Varying a minibinder against bile acid 7-alpha dehydratase

The starting design is a 90-residue minibinder that lays its beta strands against bile acid 7-alpha dehydratase from Actinomycetes. Every structure here is a computer prediction, and every change in binding is calculated rather than measured.

Target sequence: MSDIDEIKQVKYRYLRALDTKNWDDFADTLTEDVEGRYGESIGEEHHFTNRDDLVGFMRNSLGPEILTEHRVNHPEITVDGDEATATWYLQDRVIAPDFNFMLIGAGFYHDRYRRTPDGWKISETGYDRTYDASMKLDALEFKVKAGRALNI

Starting binder: GKEKKVVKFLKKLQKELEEKTKSFEEAVELAKKRVEAYPEAKFELSAVDKKELRVIVLLVLVDDALLGYMFLIDKKTRKVTLFKVSDVLG

This is the structural model for those sequences.
């Protein structure tokens, strides 16, 4: 399996783990010193500099009441020795019935990767949106059922 | 734009929730009071207090876009984290 193929597998596992809320699998895709850069519209409050803080924030933000679906494709990946960068096209959905809303959007992940003794891992991640759109669920009689793939 | 004013208001509210409330119920009541008094936008507030999740969610229409913001309140420390849903959950 090529380095590019392994990097793709890491990203896919990251997103599967996130969407199924499998926080052990999610943490395993990250370096211990991973940097996560989120929340640019509110400043640097969501800049994480280690795995425990990033995973803890995601676990605390994405309780079982919040359903997510993240799809990525069209990666532009560059490998340079034991490091790599990637830009991923992102399409996502967030459905939060207890809060009467859903969001759809698109954007780009800008990731860095590092080769470790246990394989390639994400060493930096974050995304910028091209758009997002939210709507109230009660305006649509939108009814949702969480599935068994969620680790809750 | 108008969103920057909303964010400034929410950051001020974040500090009030940390400094002036002793329980989640007090935080929800204070947040309701403040958003109801905010003159330039109408908020819809929801709150969940379950085992691992203590959040206040605010929906607000700004420039014809519906925006979602969250106050995540740590059960142990009572630290209040503010984020925009679209900035974090993608």
């Amino acid at each position: 399996m090529s380095d590019i193929d392994e990097i793709k597998q890491v990203k896919y596992r990251y997103l599967r783990a996130l969407d199924t809320k499998n926080w052990d699998d999610f943490a395993d895709t990250l370096t211990e010193d991973v940097e996560g850069r989120y929340g640019e519209s509110i400043g640097e409050e969501h800049h994480f500099t280690n795995r425990d803080d990033l995973v803890g924030f995601m676990r605390n933000s994405l309780g079982p009441e919040i359903l997510t679906e993240h799809r990525v494709n069209h990666p532009e990946i560059t490998v340079d020795g034991d490091e790599a960068t990637a830009t991923w096209y992102l399409q996502d959905r967030v459905i939060a019935p207890d809060f009467n809303f859903m969001l759809i959007g698109a954007g780009f992940y800008h990731d860095r990767y590092r080769r470790t003794p246990d394989g390639w891992k994400i060493s930096e991640t974050g995304y910028d949106r091209t758009y997002d759109a939210s709507m109230k669920l009660d305006a649509l009689e939108f009814k949702v059922k969480a599935g068994r793939a969620l680790n809750i | 734009g108008k969103e920057k004013k909303v964010v400034k208001f929410l950051k001020k509210l974040q500090k009030e929730l940390e400094e002036k409330t002793k329980s989640f119920e007090e935080a929800v009541e204070l947040a309701k009071k403040r958003v109801e008094a905010y003159p330039e936008a109408k908020f819809e507030l929801s709150a969940v207090d379950k085992k691992e999740l203590r959040v206040i969610v605010l929906l607000v229409l700004v420039d014809d876009a519906l925006l979602g913001y969250m106050f995540l309140i740590d059960k142990k420390t009572r630290k209040v984290t503010l984020f925009k849903v679209s900035d974090v959950l993608g």

The binder's first two strands cover the target's Phe99 and Phe101, with salt bridges nearby, while its first helix meets target Ile42. Its tail, Ser86 to Gly90, makes backbone hydrogen bonds to target side chains including His70, Tyr109 and Tyr127. Each variant is compared with the reference, meaning the best design so far.

Q: Binder Leu89, in the tail, touches target Leu62 and Val94, and its backbone bonds to His70 and Tyr127. Would a Leu89→Val variant bind better than the starting design?

A: Most likely yes, by the prediction, and it becomes the reference. Valine keeps those contacts. Among other shifts, binder Gly90 trades its hydrogen bond to target His70 for bonds to Tyr14 and Tyr38, so the gain may reflect how the tail settles in this particular design.

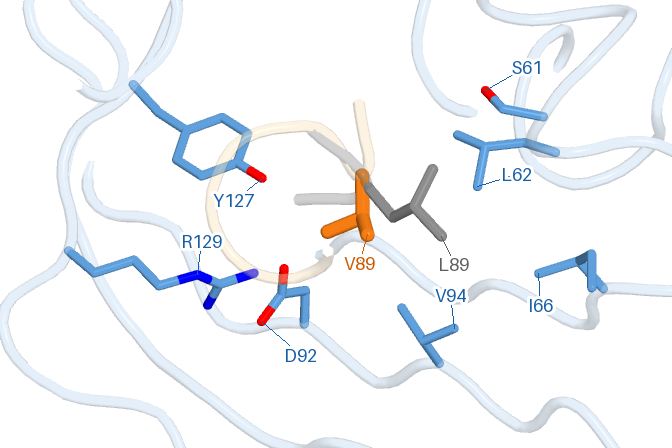
Leu89→Val, with the old side chain in gray, the new one in orange and target residues, including Leu62, Val94 and Tyr127, in blue. These views use one predicted model apiece and draw its polar contacts as dashes; the description keeps to bonds found in a majority of the models.

Q: Binder Val7, in the first helix, rests against target Ile42. Does Val7→His affect binding?

A: It doesn't appear to in the model, so valine stays. Histidine reaches the same isoleucine, which suggests that this contact tolerates a more polar partner.

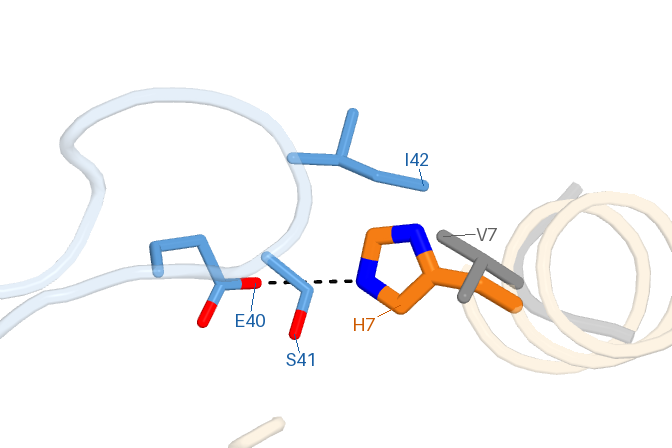
Val7→His beside target Glu40, Ser41 and Ile42.

Q: Gly90 ends the binder, its backbone hydrogen bonded to target Tyr14, Tyr38 and Tyr109. With Gly90→Val, would the complex be more or less stable?

A: Less stable, as computed, and glycine is kept. Valine touches target Tyr38, but the backbone bonds to the tyrosines disappear. Glycine has only a hydrogen for a side chain, and a branched replacement probably stops the chain end from taking the position those bonds require.

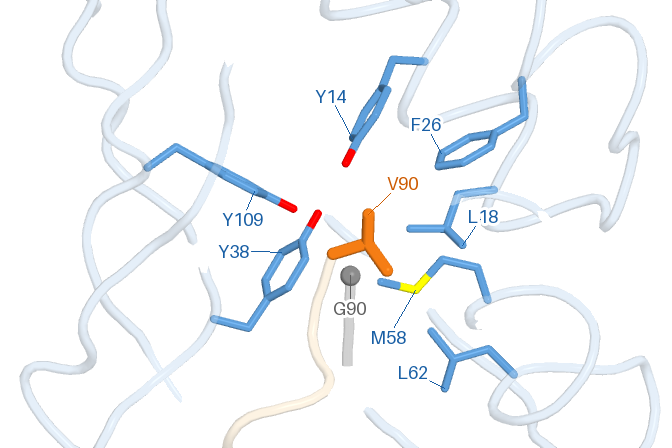
Gly90→Val among target Tyr14, Leu18, Tyr38 and Tyr109.

Q: Binder Ser46, on the first strand, lies against target Phe99. What is the expected effect of Ser46→Ile?

A: No real effect on binding is expected, and serine remains. Isoleucine meets the same ring. A greasier side chain is a natural partner for phenylalanine, but here it finds no additional target residue.

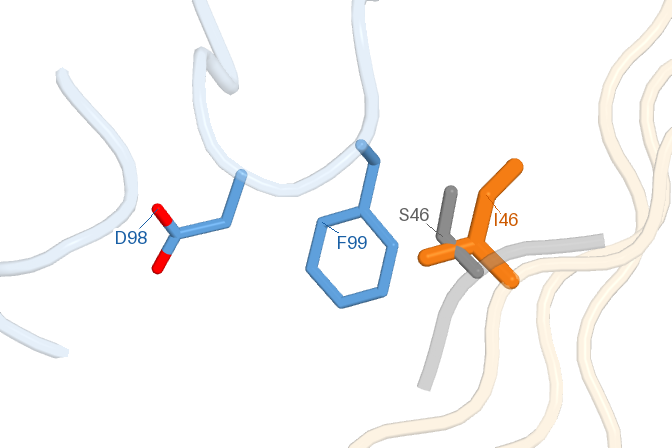
Ser46→Ile next to target Asp98 and Phe99.

Q: Binder Leu61, on the second strand, has no lasting contact with the target. What does Leu61→Glu do to the strength of the complex?

A: It is predicted to strengthen it, and this variant becomes the reference. Glutamate makes no lasting contact either. Elsewhere, binder Leu72 and Phe83 pick up target Ser61, but other contacts lapse and binder Glu44 comes near the like charge of target Asp138. These mixed changes do not explain the gain.

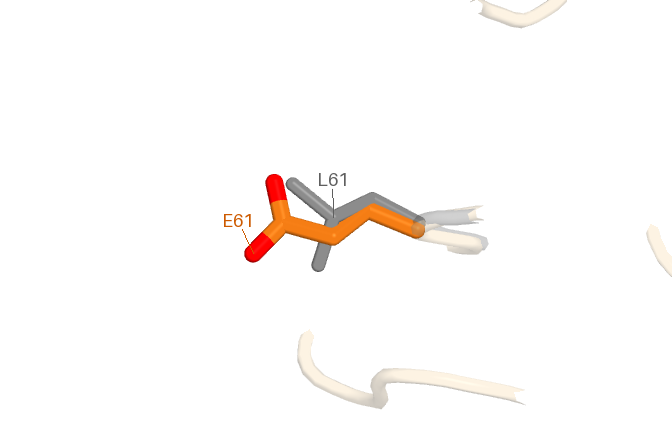
Leu61→Glu, with no target residue near enough to be shown.

Q: Binder Asp87, in the tail, touches target Gly39 and hydrogen bonds to Ser41, while its backbone bonds to Tyr127. Is the Asp87→Ala variant worse at binding than the reference?

A: No, the two are predicted to be comparable, and aspartate stays. Alanine gives up the hydrogen bonds to target Ser41 but still touches it and keeps the Tyr127 bond. The backbone of binder Lys84 now bonds to that serine, which may compensate.

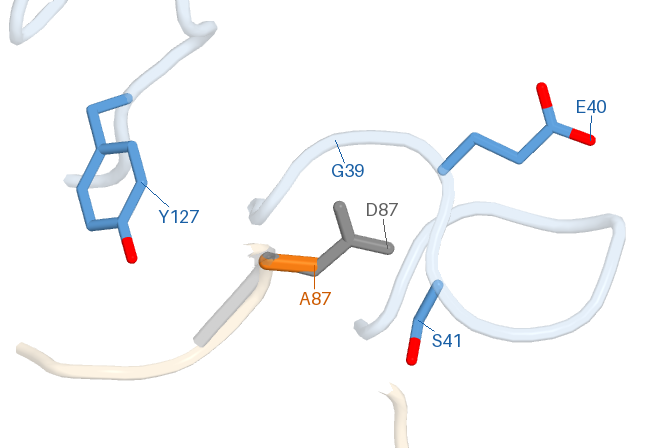
Asp87→Ala beside target Gly39, Glu40, Ser41 and Tyr127.

Q: Binder Val89 touches target Val94, with backbone bonds to His70 and Tyr127. If the reversal Val89→Leu were built, would it beat the reference?

A: Probably not, since the model has them even, and valine is retained. Leucine makes the same contacts. Valine's earlier advantage does not show with binder Glu61 present, a caution against reading one comparison as a fixed preference.

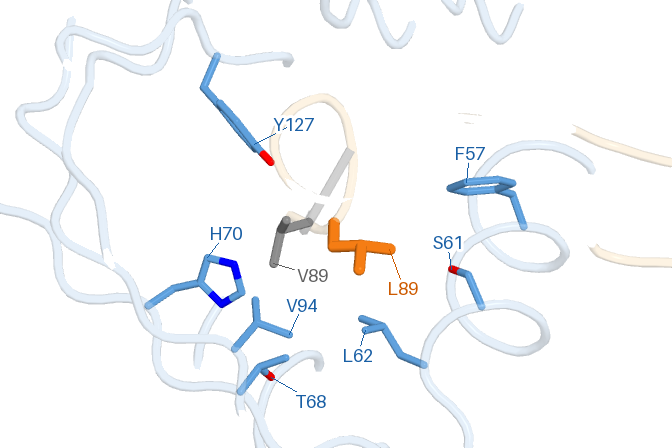
Val89→Leu near target Leu62, His70, Val94 and Tyr127.

Q: Binder Val89 thus still sits against target Val94. Does Val89→Met change how the binder binds?

A: Not noticeably in the prediction, so the reference stands. The longer methionine also reaches target Leu62 and preserves the backbone bonds, while binder Ser86 loses a hydrogen bond to target Asp132. The gain and loss may offset each other.

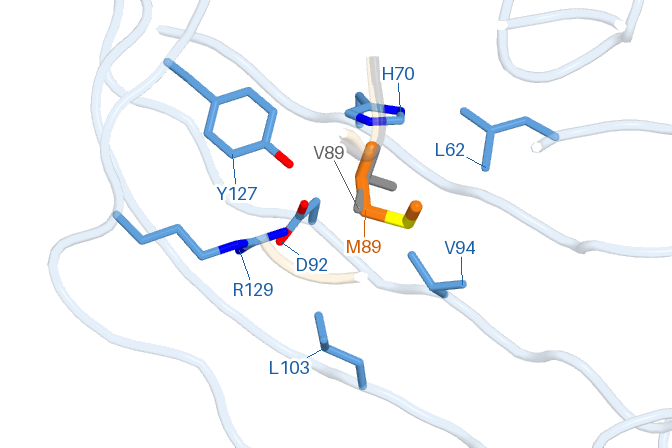
Val89→Met with target Leu62, His70, Val94 and Tyr127 around it.

Q: Binder Leu59, on the second strand, leans on target Phe101. Would Leu59→Phe leave the complex more or less stable?

A: Far less stable, according to the model, so leucine stays. The new ring touches both target Phe99 and Phe101, yet binder Glu44 loses its hydrogen bond to target Asn100 and binder Lys11 no longer nestles against target Ile42. The bulky, rigid ring plausibly disturbs how the sheet sits. Touching more residues need not mean fitting better.

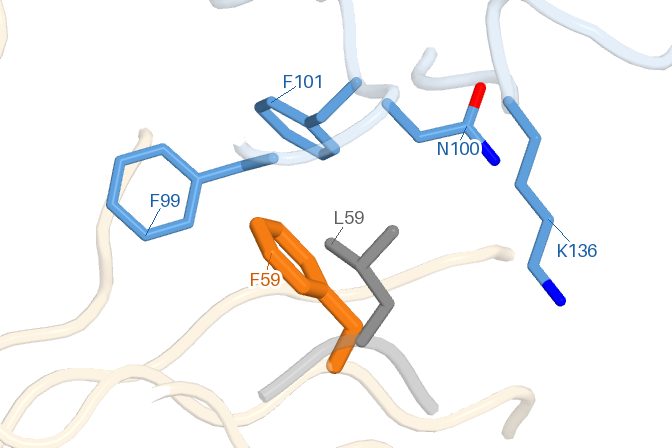
Leu59→Phe facing target Phe99, Asn100, Phe101 and Lys136.

Q: Binder Gly68, on the third strand, makes no consistent target contact. What effect should we expect from Gly68→Pro?

A: It is expected to enhance binding, and the substitution joins the reference. Proline contacts target Phe101 and Ser134. Binder Val57 now reaches Phe101 too, and binder Glu61 forms a salt bridge with target Lys136. Proline often disrupts strands, but here its compact ring probably fills space that glycine leaves empty.

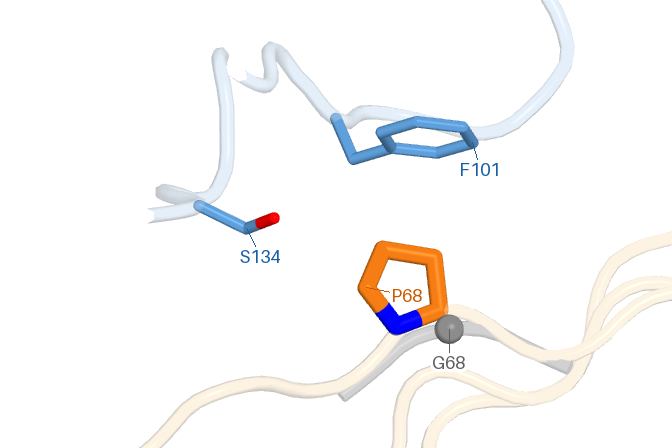
Gly68→Pro beside target Phe101 and Ser134.

Q: Binder Glu61 now pairs with the positive charge of target Lys136. What does Glu61→Met do to the strength of the complex?

A: Nothing notable in the calculation, and glutamate is kept. Uncharged methionine loses the salt bridge and finds no regular partner. That suggests the bridge adds little, as is common where water competes for the charges.

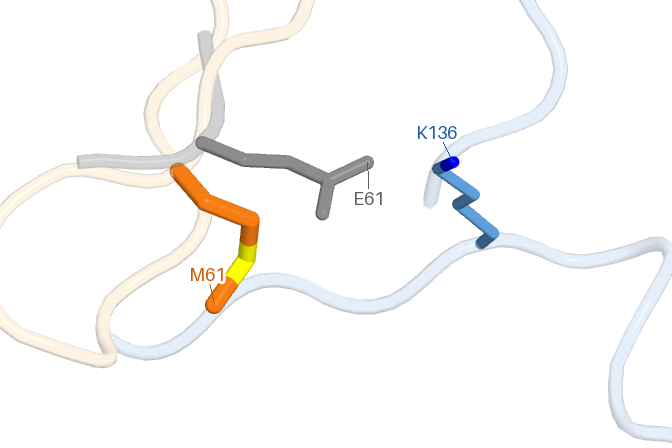
Glu61→Met near target Lys136.

Q: Binder Phe83, on the fourth strand, sits against target His46, Phe57 and Ser61. Does the Phe83→Thr variant bind worse than the reference?

A: No, their modelled binding is similar, and phenylalanine remains. Threonine still touches target Phe57 and hydrogen bonds to His46. The polar bond may make up for the smaller nonpolar surface.

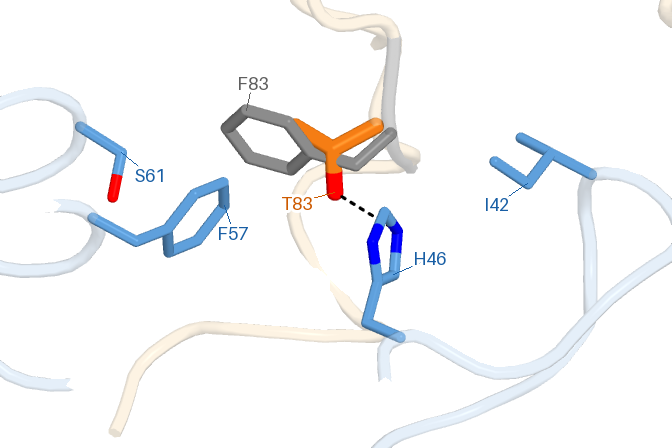
Phe83→Thr among target Ile42, His46, Phe57 and Ser61.

Q: In the current reference, binder Val89 touches target Val94 and Tyr127 and keeps its backbone bonds. Would Val89→Leu come out ahead in this setting?

A: Probably not, as the two are computed to be level, and valine stays. Leucine rests on target Leu62 instead, while the backbone bonds to His70 and Tyr127 persist. Those bonds survive every side chain tried here, which may explain the tolerance.

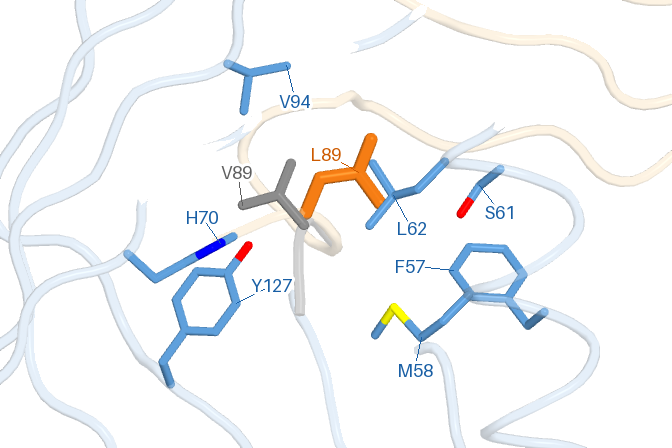
Val89→Leu surrounded by target Phe57, Leu62, His70, Val94 and Tyr127.

Q: Binder Met70, on the third strand, contacts target Ser61. Does Met70→Gln make a difference to binding?

A: The prediction shows little, so methionine is retained. Glutamine, similar in length but polar, only grazes the serine, suggesting that this contact contributes little.

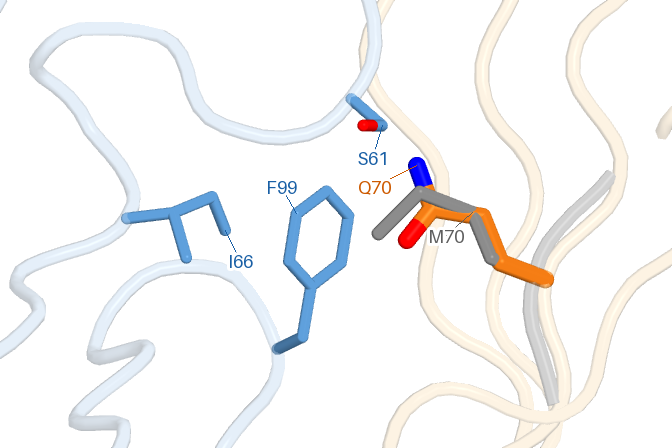
Met70→Gln near target Ser61, Ile66 and Phe99.

Q: Binder Tyr69, also on the third strand, just brushes target Ser41 and Ile42. If Tyr69→Trp went in, would the complex be more or less stable?

A: About equally stable in the model, and tyrosine stays. The larger ring meets both residues more fully, but binder Leu82 loses target Ile42 and binder Phe83 loses target His46. Contact seems to be redistributed with no net benefit.

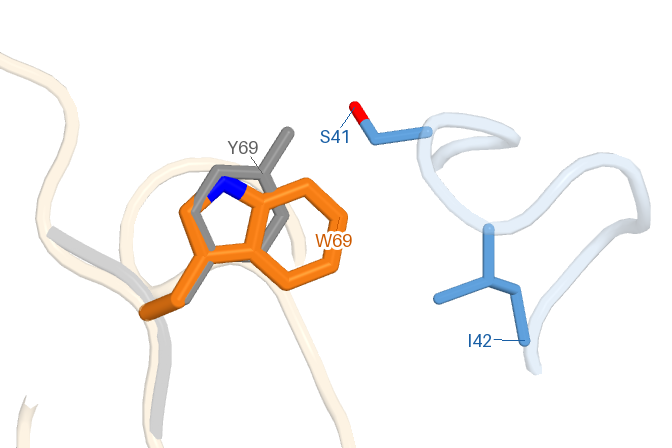
Tyr69→Trp next to target Ser41 and Ile42.

Q: Binder Val55, on the second strand, helps cover target Phe99. What is Val55→Ile expected to do to binding?

A: It is expected to leave it much the same, and valine is kept. Isoleucine touches the same ring. Both side chains are branched, nonpolar and well suited to strands, so they probably do the same job.

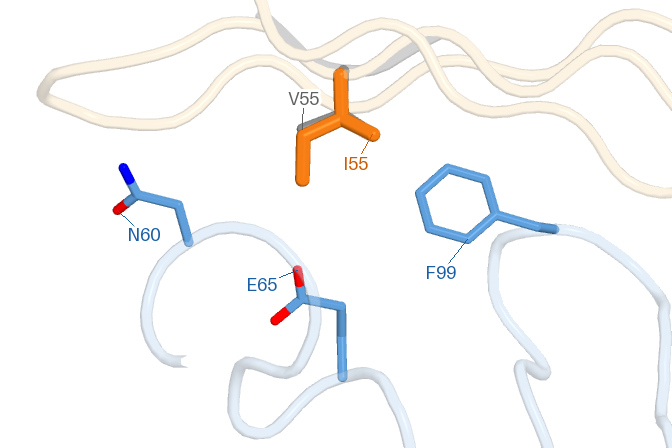
Val55→Ile with target Asn60, Glu65 and Phe99.

Q: Binder Val48, on the first strand, lies against target Asp98 and Phe99. How does Val48→Arg bear on the strength of the complex?

A: Hardly at all, as computed, so valine remains. Arginine keeps both contacts and adds a salt bridge to target Asp98 and a hydrogen bond to its backbone. The cost of pinning down a long side chain and shedding its water may cancel the benefit.

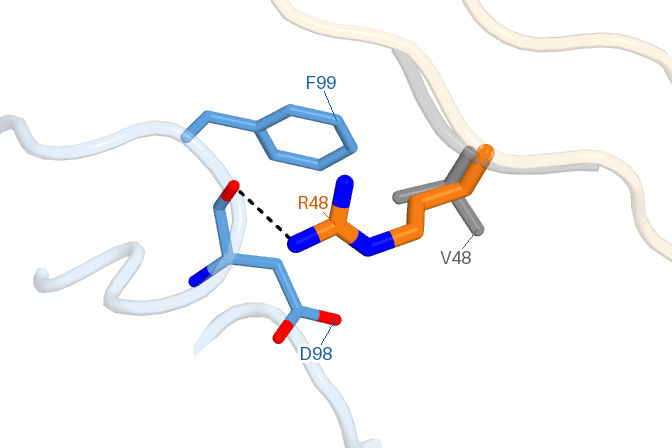
Val48→Arg beside target Asp98 and Phe99.

Q: Binder Arg78, on the fourth strand, has no persistent target partner. Is the Arg78→Lys variant a poorer binder than the reference?

A: No, they are predicted to bind about equally, and arginine stays. Lysine keeps the positive charge and likewise makes no lasting contact, so the interface probably has little to respond to.

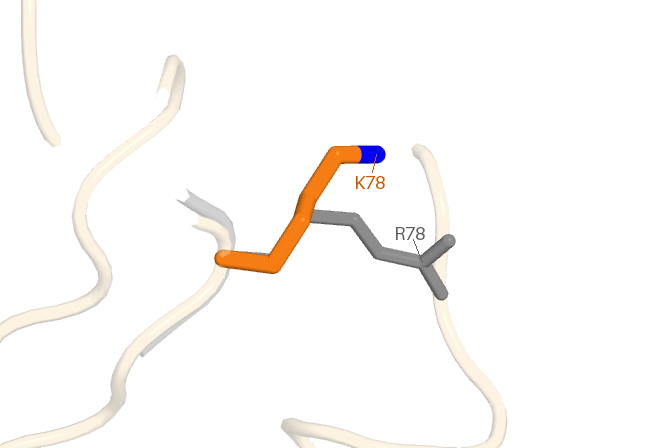
Arg78→Lys, with no target residue close enough to appear.

The best design overall carries Leu61→Glu + Gly68→Pro + Leu89→Val. It is predicted to bind far better than the start, and its interface is modelled with confidence.

Final binder: GKEKKVVKFLKKLQKELEEKTKSFEEAVELAKKRVEAYPEAKFELSAVDKKELRVIVLLVEVDDALLPYMFLIDKKTRKVTLFKVSDVVG

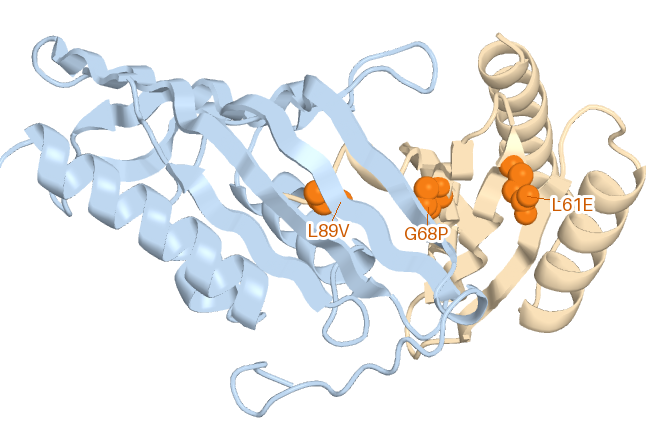
The final complex, with the target in pale blue, the binder in pale orange and the side chains that differ from the start as orange spheres.

The predictions favor a binder whose tail offers backbone hydrogen bonds to the target's His70 and its tyrosines, Tyr14, Tyr38, Tyr109 and Tyr127. Keep glycine at binder position 90, where valine loses those bonds. Position 89 suits a nonpolar side chain, with valine ahead of leucine only in the starting design and methionine also tolerated.

On the sheet, the predictions favor modest nonpolar side chains over target Phe99 and Phe101: binder Val55, Val57, Leu59 and Pro68. Avoid phenylalanine at binder position 59. Glutamate at position 61 is preferred to leucine for unclear reasons, though methionine later does about as well. Binder positions 7, 46, 48, 69, 70, 83 and 87 accept the alternatives tried, and neither a larger ring nor an extra salt bridge should be assumed to improve predicted binding.